Engineer: How does a small protein grip a site that mixes an exposed strand edge, greasy side chains and charged helix surfaces? The target is the putative ribosomal N-acetyltransferase YdaF from Bacillota, and the design is a 72-residue minibinder.

Target sequence: MFYFQATDDIQLRVLELKNAKELYRLIDDNRLFLREWLPWVGSTTGVEVIKQFIKSSKKQMTDNNGFQAGIYYRGEIAGCIGLHSIDWSNRKTTIGYWLASDFQGKGIMTQSCKAIINYVIKDLGLNRVEIRAAELNSKSRAIAQRLGFTQEGICRQVEWLYDHYVDHVIYAVLSEEWKNQQ

Starting binder: EEKVMSMKSDDPEDLKELQSILGSADDMSLEELVEKLKALFSKGKGGNFTMIQKDDVVTIRSASGNMTYEPR

Modelled complex:
């Protein structure tokens, strides 16, 4: 198993098929909370859906197009963080993430994002990291703001969320800006 | 303690190969993983990444921290 030790309490573990049951249980136990902003929760109907997600994530990583990791807080799975894709030609990526309800308010997502941003900027040499969040998702937007990202615009009605469209706010940080904040 | 090699991060193709090896890690034996990493790390002198193997644990140390492979 590959993992990154983000803090003493937080490991980012590359997802494997053996994690499918624990990941599904976390999603299923938090279904109403997670579906507020995550369109895929409604179609997460069993462990097999999660196994297919993990298989797709492994292919994504071997194709050099990102990865998906479980966030483990003190040995318990708390959520996921990953890269939607890597644009190697333009040296940019976009981070996606979610955290279960009981793990909110502990700084877990901020520290997990810091670890991923450090990796893609300092190790992979990417220049630009994006976070996209629904306009009304104040918790997700607060992550980008705390990390010093610049708000660059709003994509109107970009995502269908069960029964309505939502706008996304685009946040980005450049490698020089990130290194200057360190 | 066993310290093997370092890799320079200037070549995007070497970074892509590193990512590909890491993404395949659970599909190969420890010996295969170490062999692929050694081949990649032997291409350069000095660099941003250091591979360390101790028993069954492989650590890739970098500017961002440690990426660790542990068998179950």
């Amino acid at each position: 198993m590959f993992y990154f030790q983000a803090t003493d309490d937080i490991q980012l573990r590359v997802l494997e098929l053996k994690n499918a049951k624990e990941l599904y249980r976390l999603i299923d136990d938090n279904r109403l909370f997670l579906r507020e902003w995550l369109p895929w929760v409604g179609s997460t109907t069993g462990v097999e859906v999660i196994k297919q997600f993990i298989k797709s994530s492994k292919k994504q990583m071997t194709d050099n197009n990102g990865f998906q990791a479980g966030i483990y807080y003190r040995g318990e799975i708390a959520g996921c963080i990953g890269l939607h894709s890597i644009d190697w030609s333009n040296r940019k990526t976009t981070i996606g993430y979610w955290l279960a309800s009981d793990f909110q308010g502990k700084g877990i997502m901020t520290q997990s994002c810091k670890a991923i941003i450090n990796y893609v900027i300092k190790d992979l040499g990417l220049n630009r990291v994006e976070i996209r969040a629904a306009e009304l998702n104040s918790k997700s937007r607060a992550i980008a703001q705390r990390l010093g990202f610049t708000q660059e615009g709003i994509c109107r009605q970009v995502e269908w969320l069960y029964d309505h469209y939502v706008d996304h706010v685009i946040y980005a940080v450049l490698s020089e800006e990130w290194k200057n904040q360190q | 303690e066993e310290k093997v090699m370092s890799m320079k991060s200037d070549d995007p193709e070497d970074l892509k190969e590193l990512q590909s090896i890491l993404g395949s890690a659970d599909d190969m034996s420890l010996e295969e993983l170490v062999e692929k990493l050694k081949a990649l790390f032997s291409k350069g002198k000095g660099g941003n990444f250091t591979m360390i193997q101790k028993d069954d644990v492989v650590t890739i140390r970098s500017a961002s921290g440690n990426m660790t492979y542990e068998p179950r």

Analyst: The binder lays its first helix across the site and pairs its fourth strand with the target's edge. All structures and outcomes here are predictions, with no measurements behind them.

Engineer: The first step is S24M/P71K. Binder S24, in the first helix, grazes target T62, while P71, in the fourth strand, has no steady contact.

Analyst: The pair ranks better and becomes the running best. M24 rests against target T62 and K71 stays free. Binder N66 also gains a backbone hydrogen bond with target Q5. Methionine's reach may help, but neither change is isolated.

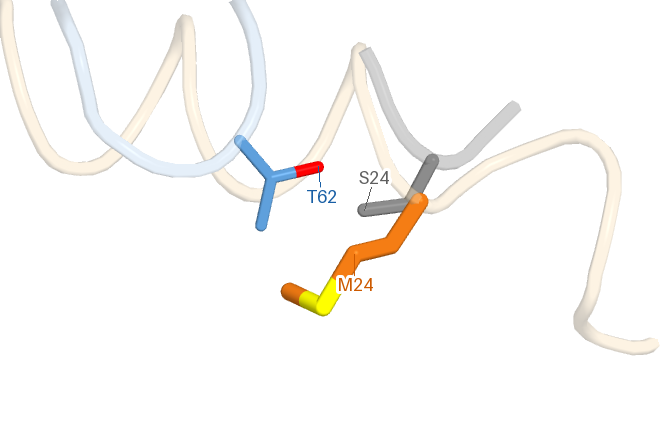
S24M beside target T62, with the old side chain gray, the new one orange and target residues blue. Here and below, any dashes link polar atoms that lie close in one sampled model; the description keeps to bonds found in a majority of the models.

Engineer: What about R61K? This third-strand arginine has no lasting contact with the target.

Analyst: It ranks about level, so the running best keeps R61. Lysine finds no partner either, and probably amounts to a conservative swap outside the interface.

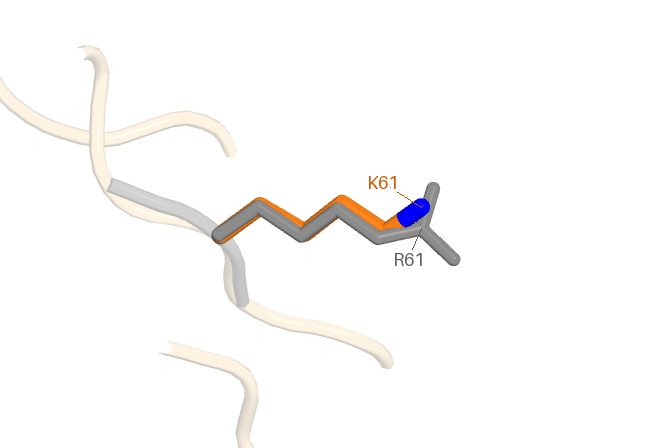
R61K, with no target residue near enough to draw.

Engineer: And M24L/F49T? M24 meets target T62, and F49, in the second strand, sits against target Y119, D123 and L124.

Analyst: That ranks far worse. L24 keeps its partner, but T49 holds none, which points to the lost aromatic ring as the likelier cause.

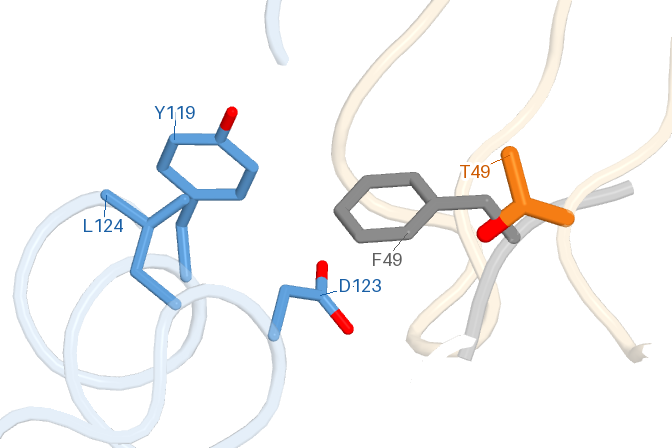
F49T beside target Y119, D123 and L124.

Engineer: Y69R replaces a fourth-strand tyrosine lying against target M1 and F2.

Analyst: It is far inferior by the score, and the binder cannot be placed reliably. A charged side chain presumably suits those nonpolar neighbours poorly.

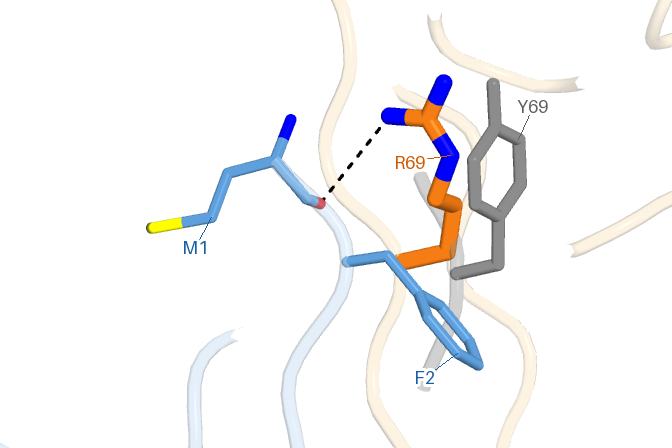
Y69R beside target M1 and F2.

Engineer: How does G23L fare? The glycine, in the first helix, only brushes target K58, M61 and T62.

Analyst: It ranks worse. Leucine presses against those residues, but binder K16 loses target W88 and binder Q19 loses target L124. The bulk may shift the helix.

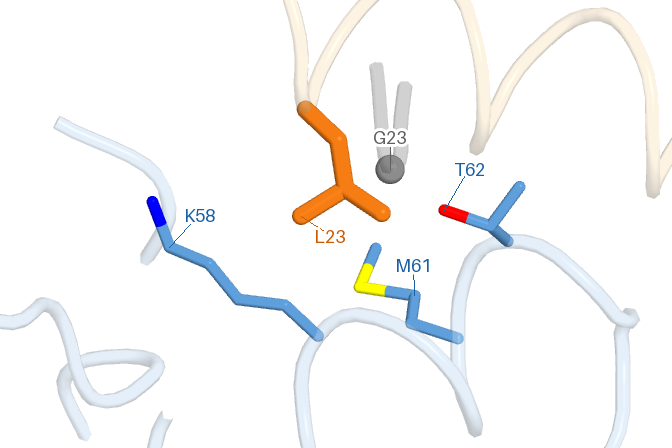
G23L beside target K58, M61 and T62.

Engineer: Take Q19G/F49L. Q19, in the same helix, touches target L124, and F49 covers target Y119, D123 and L124.

Analyst: The result ranks far worse. G19 only skims target M61 and T62, and L49 has no steady contact. Lost packing and glycine's tendency to loosen helices could both contribute.

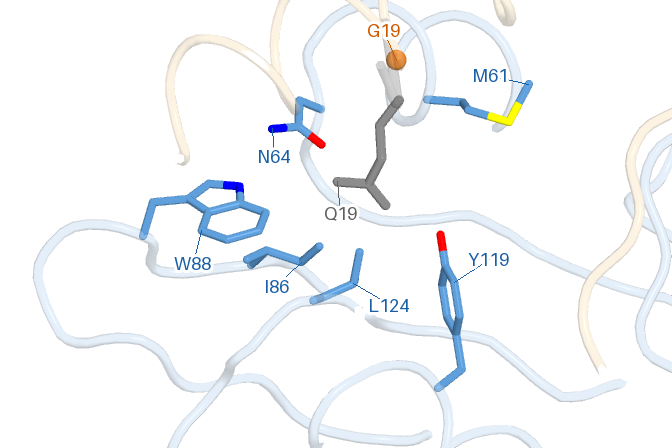
Q19G among target M61, N64, I86, W88, Y119 and L124.

Engineer: What of K16L/M24K? On that helix, K16 lies against target N64 and W88, and M24 against target T62.

Analyst: By the score, it is inferior. Both positions keep their partners, and L16 adds a backbone hydrogen bond to target N64, so the contacts offer no clear explanation.

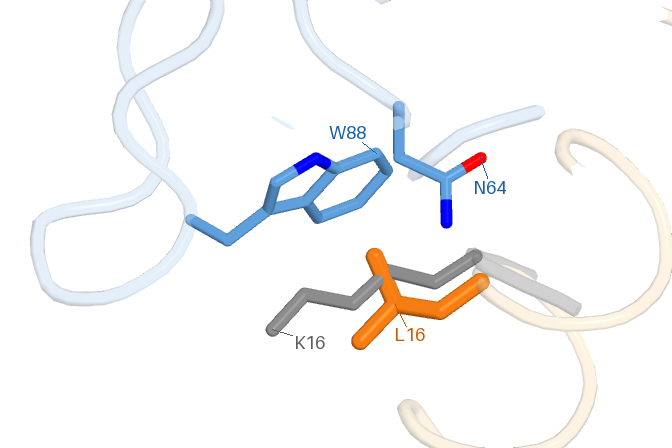
K16L beside target N64 and W88.

Engineer: E13D/M24S/V57T returns position 24, which touches target T62, to serine. E13 in the first helix and V57 in the third strand lack steady contacts.

Analyst: It ranks worse. S24 scarcely reaches target T62, while D13 and T57 stay off the target. This fits a useful role for methionine, though the other changes could affect the fold.

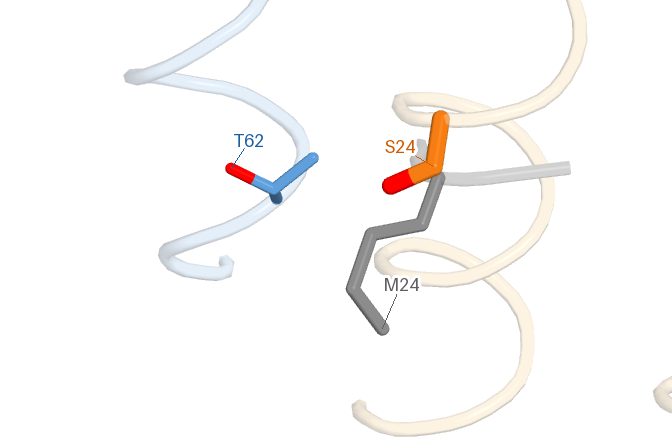
M24S beside target T62.

Engineer: And Y69K, at the tyrosine resting on target M1 and F2?

Analyst: Lysine ranks far worse, leaving no trustworthy bound arrangement. As with arginine, a flexible, positive side chain seems a poor substitute for the ring.

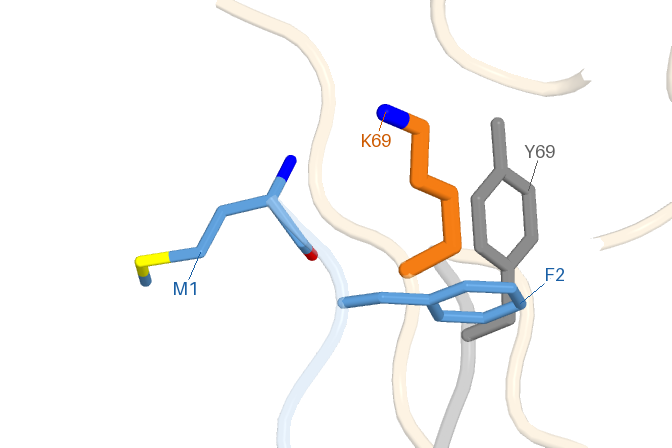
Y69K beside target M1 and F2.

Engineer: Consider G23A/N66S/M67F. G23 brushes target K58, M61 and T62, loop residue N66 pairs backbones with target Q5, and fourth-strand M67 contacts target F2, F4 and Y119.

Analyst: Together they are far inferior by the score. A23 meets target M61 and T62, and F67 keeps methionine's partners, but S66 loses the backbone bond. Frayed pairing or a crowded helix might be responsible.

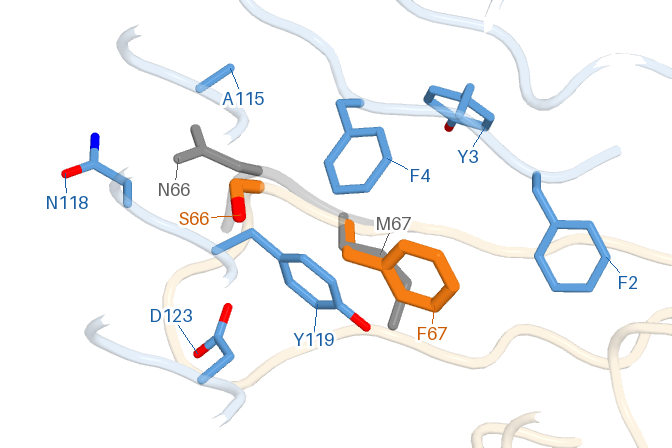
M67F and N66S among target F2, Y3, F4, A115, N118, Y119 and D123.

Engineer: E70I changes a fourth-strand residue whose backbone bonds to that of target M1.

Analyst: This ranks better and joins the running best. The bond persists, and binder D26 regains a salt bridge with target K58. Isoleucine's preference for strands may steady the pairing.

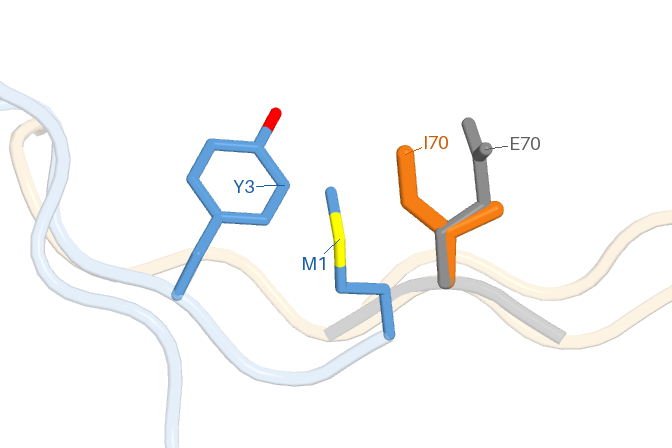
E70I beside target M1 and Y3.

Engineer: What happens with D26K/F49L? D26, in the first helix, bridges to target K58 but lies near the like-charged target E16. F49 covers target Y119, D123 and L124.

Analyst: The design ranks far worse, with no dependable placement. Reversing the charge could repel target K58, but F49L also appears in an earlier large drop, so the cause is unresolved.

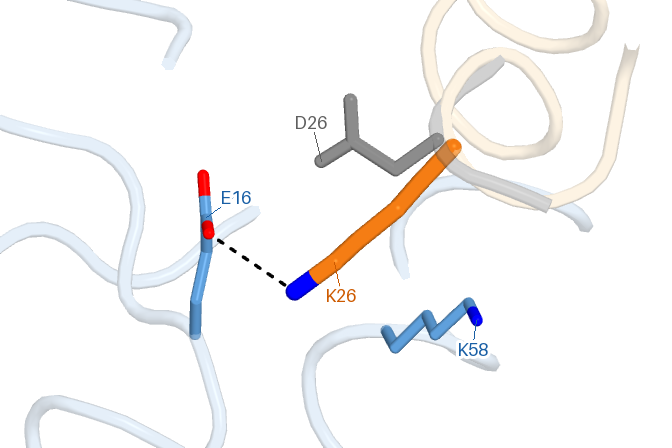
D26K beside target E16 and K58.

Engineer: And M24L/N48Y? M24 touches target T62, while loop residue N48 leans on target D123 and hydrogen-bonds to its backbone.

Analyst: It is inferior by the score. L24 retains its contact, whereas Y48 has no steady partner. Losing asparagine's bond is a plausible cost, though leucine may share the blame.

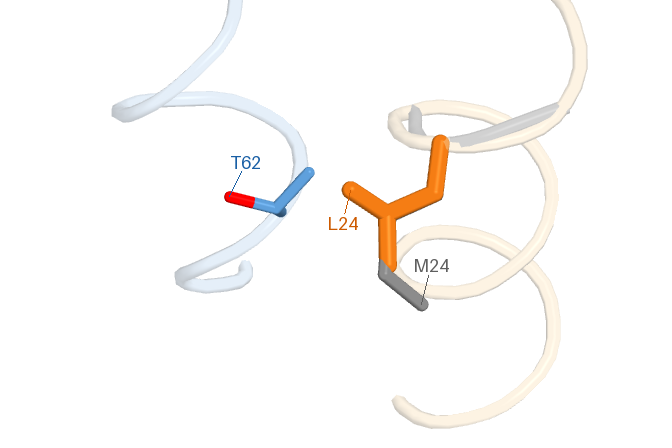
M24L beside target T62.

Engineer: K16R/D26E/D27Y falls within the first helix. K16 touches target N64 and W88, D26 bridges to target K58 near target E16, and D27 has no steady contact.

Analyst: Far superior by the score, it becomes the running best. R16 lies against target W88 and makes a backbone hydrogen bond to target N64. E26 keeps the bridge without the nearby like charge, and Y27 reaches target T62. Less repulsion and more packing may both help, but the credit is shared.

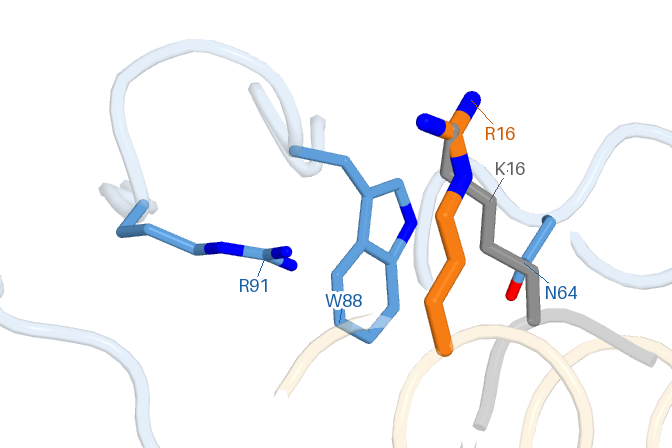
K16R beside target N64, W88 and R91.

Engineer: How about N66A? The asparagine now touches target Q5 and bonds to its backbone through both main chain and side chain.

Analyst: Alanine ranks far worse. Only the main-chain bond survives, and binder F49 loses target L124. The amide probably helps anchor this loop.

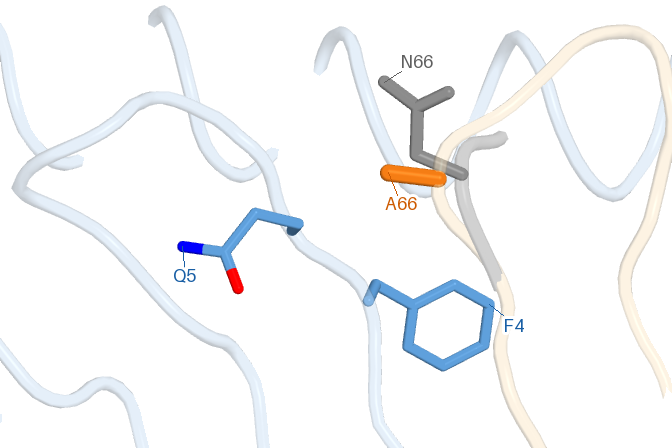
N66A beside target F4 and Q5.

Engineer: R16V replaces the arginine contacting target N64 and W88.

Analyst: That ranks worse. Valine keeps both contacts, so they don't explain the drop. Its branched shape may suit the helix less well.

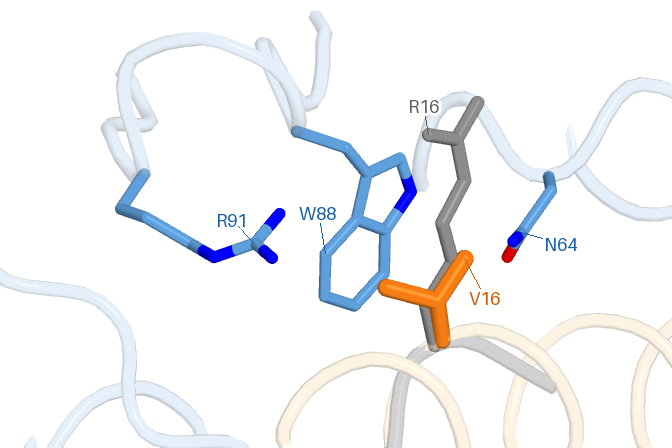
R16V beside target N64, W88 and R91.

Engineer: And M24L/S62A? M24 meets target T62. Binder S62, in the third strand, touches target Y119 and D123, hydrogen-bonding to the latter.

Analyst: The pair is inferior by the score. Both positions keep their packing, but alanine cannot make that bond. The missing hydroxyl may matter, although M24L clouds the comparison.

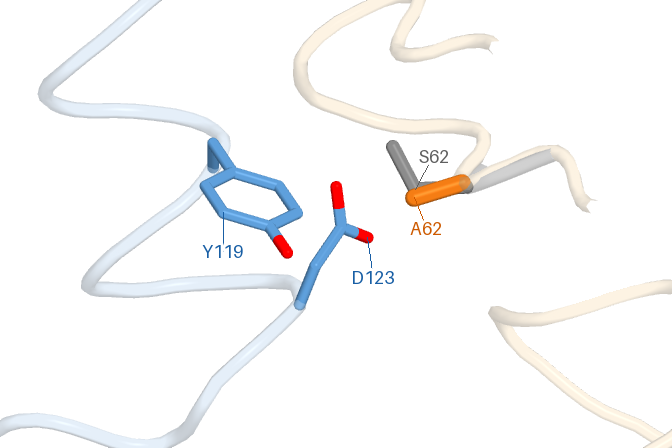
S62A beside target Y119 and D123.

Engineer: What does Y27W do, where tyrosine rests on target T62?

Analyst: It ranks far worse. Tryptophan only grazes target K58 and T62, and binder S64 loses target N118 and K122. The larger ring may fit badly and unsettle the binder's seating.

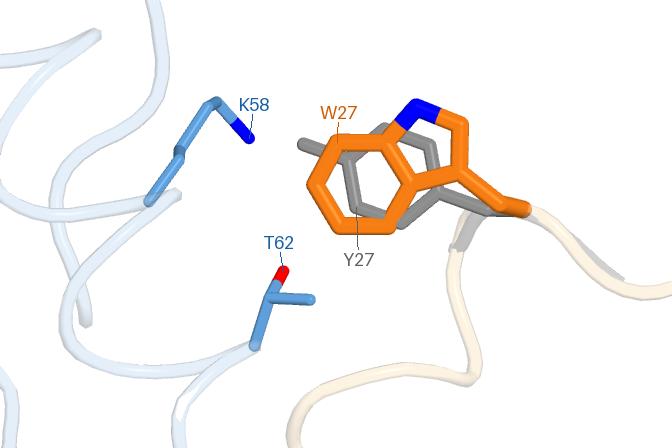
Y27W beside target K58 and T62.

Engineer: Which design is best overall?

Analyst: The one carrying K16R/S24M/D26E/D27Y/E70I/P71K. It ranks far better than the start, and its interface is predicted with confidence.

Its sequence: EEKVMSMKSDDPEDLRELQSILGMAEYMSLEELVEKLKALFSKGKGGNFTMIQKDDVVTIRSASGNMTYIKR

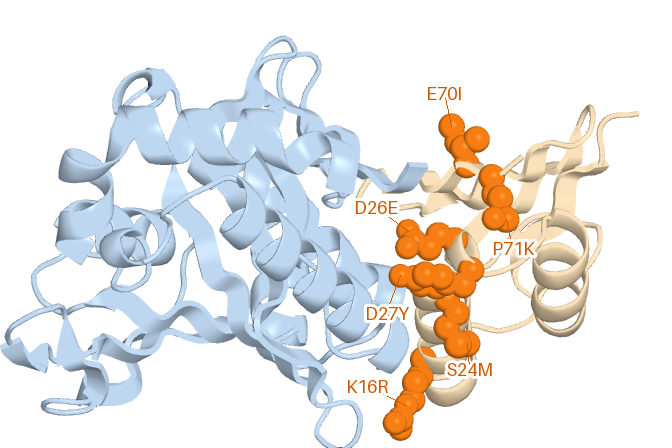
The final complex, with the target pale blue, the binder pale orange and side chains that differ from the start as orange spheres.

Engineer: So what does this target want from a binder?

Analyst: The predictions favor backbone pairing with target M1, Y3 and Q5, supported by binder asparagine at 66 and strand-friendly isoleucine at 70, with M67 and aromatic Y69 covering target F2. Around target Y119, D123 and L124, they favor binder F49's ring and the polar side chains of Q19, N48 and S62, though that evidence comes from combined changes.

On the binder's first helix, they favor arginine at 16 against target W88, tiny glycine at 23 and tyrosine at 27 against target T62. Methionine at 24 and an acidic residue at 26, facing target K58, probably help too. They disfavor positive charge at 69, alanine at 66, valine at 16, bulk at 23, tryptophan at 27 and, less certainly, losing the ring at 49.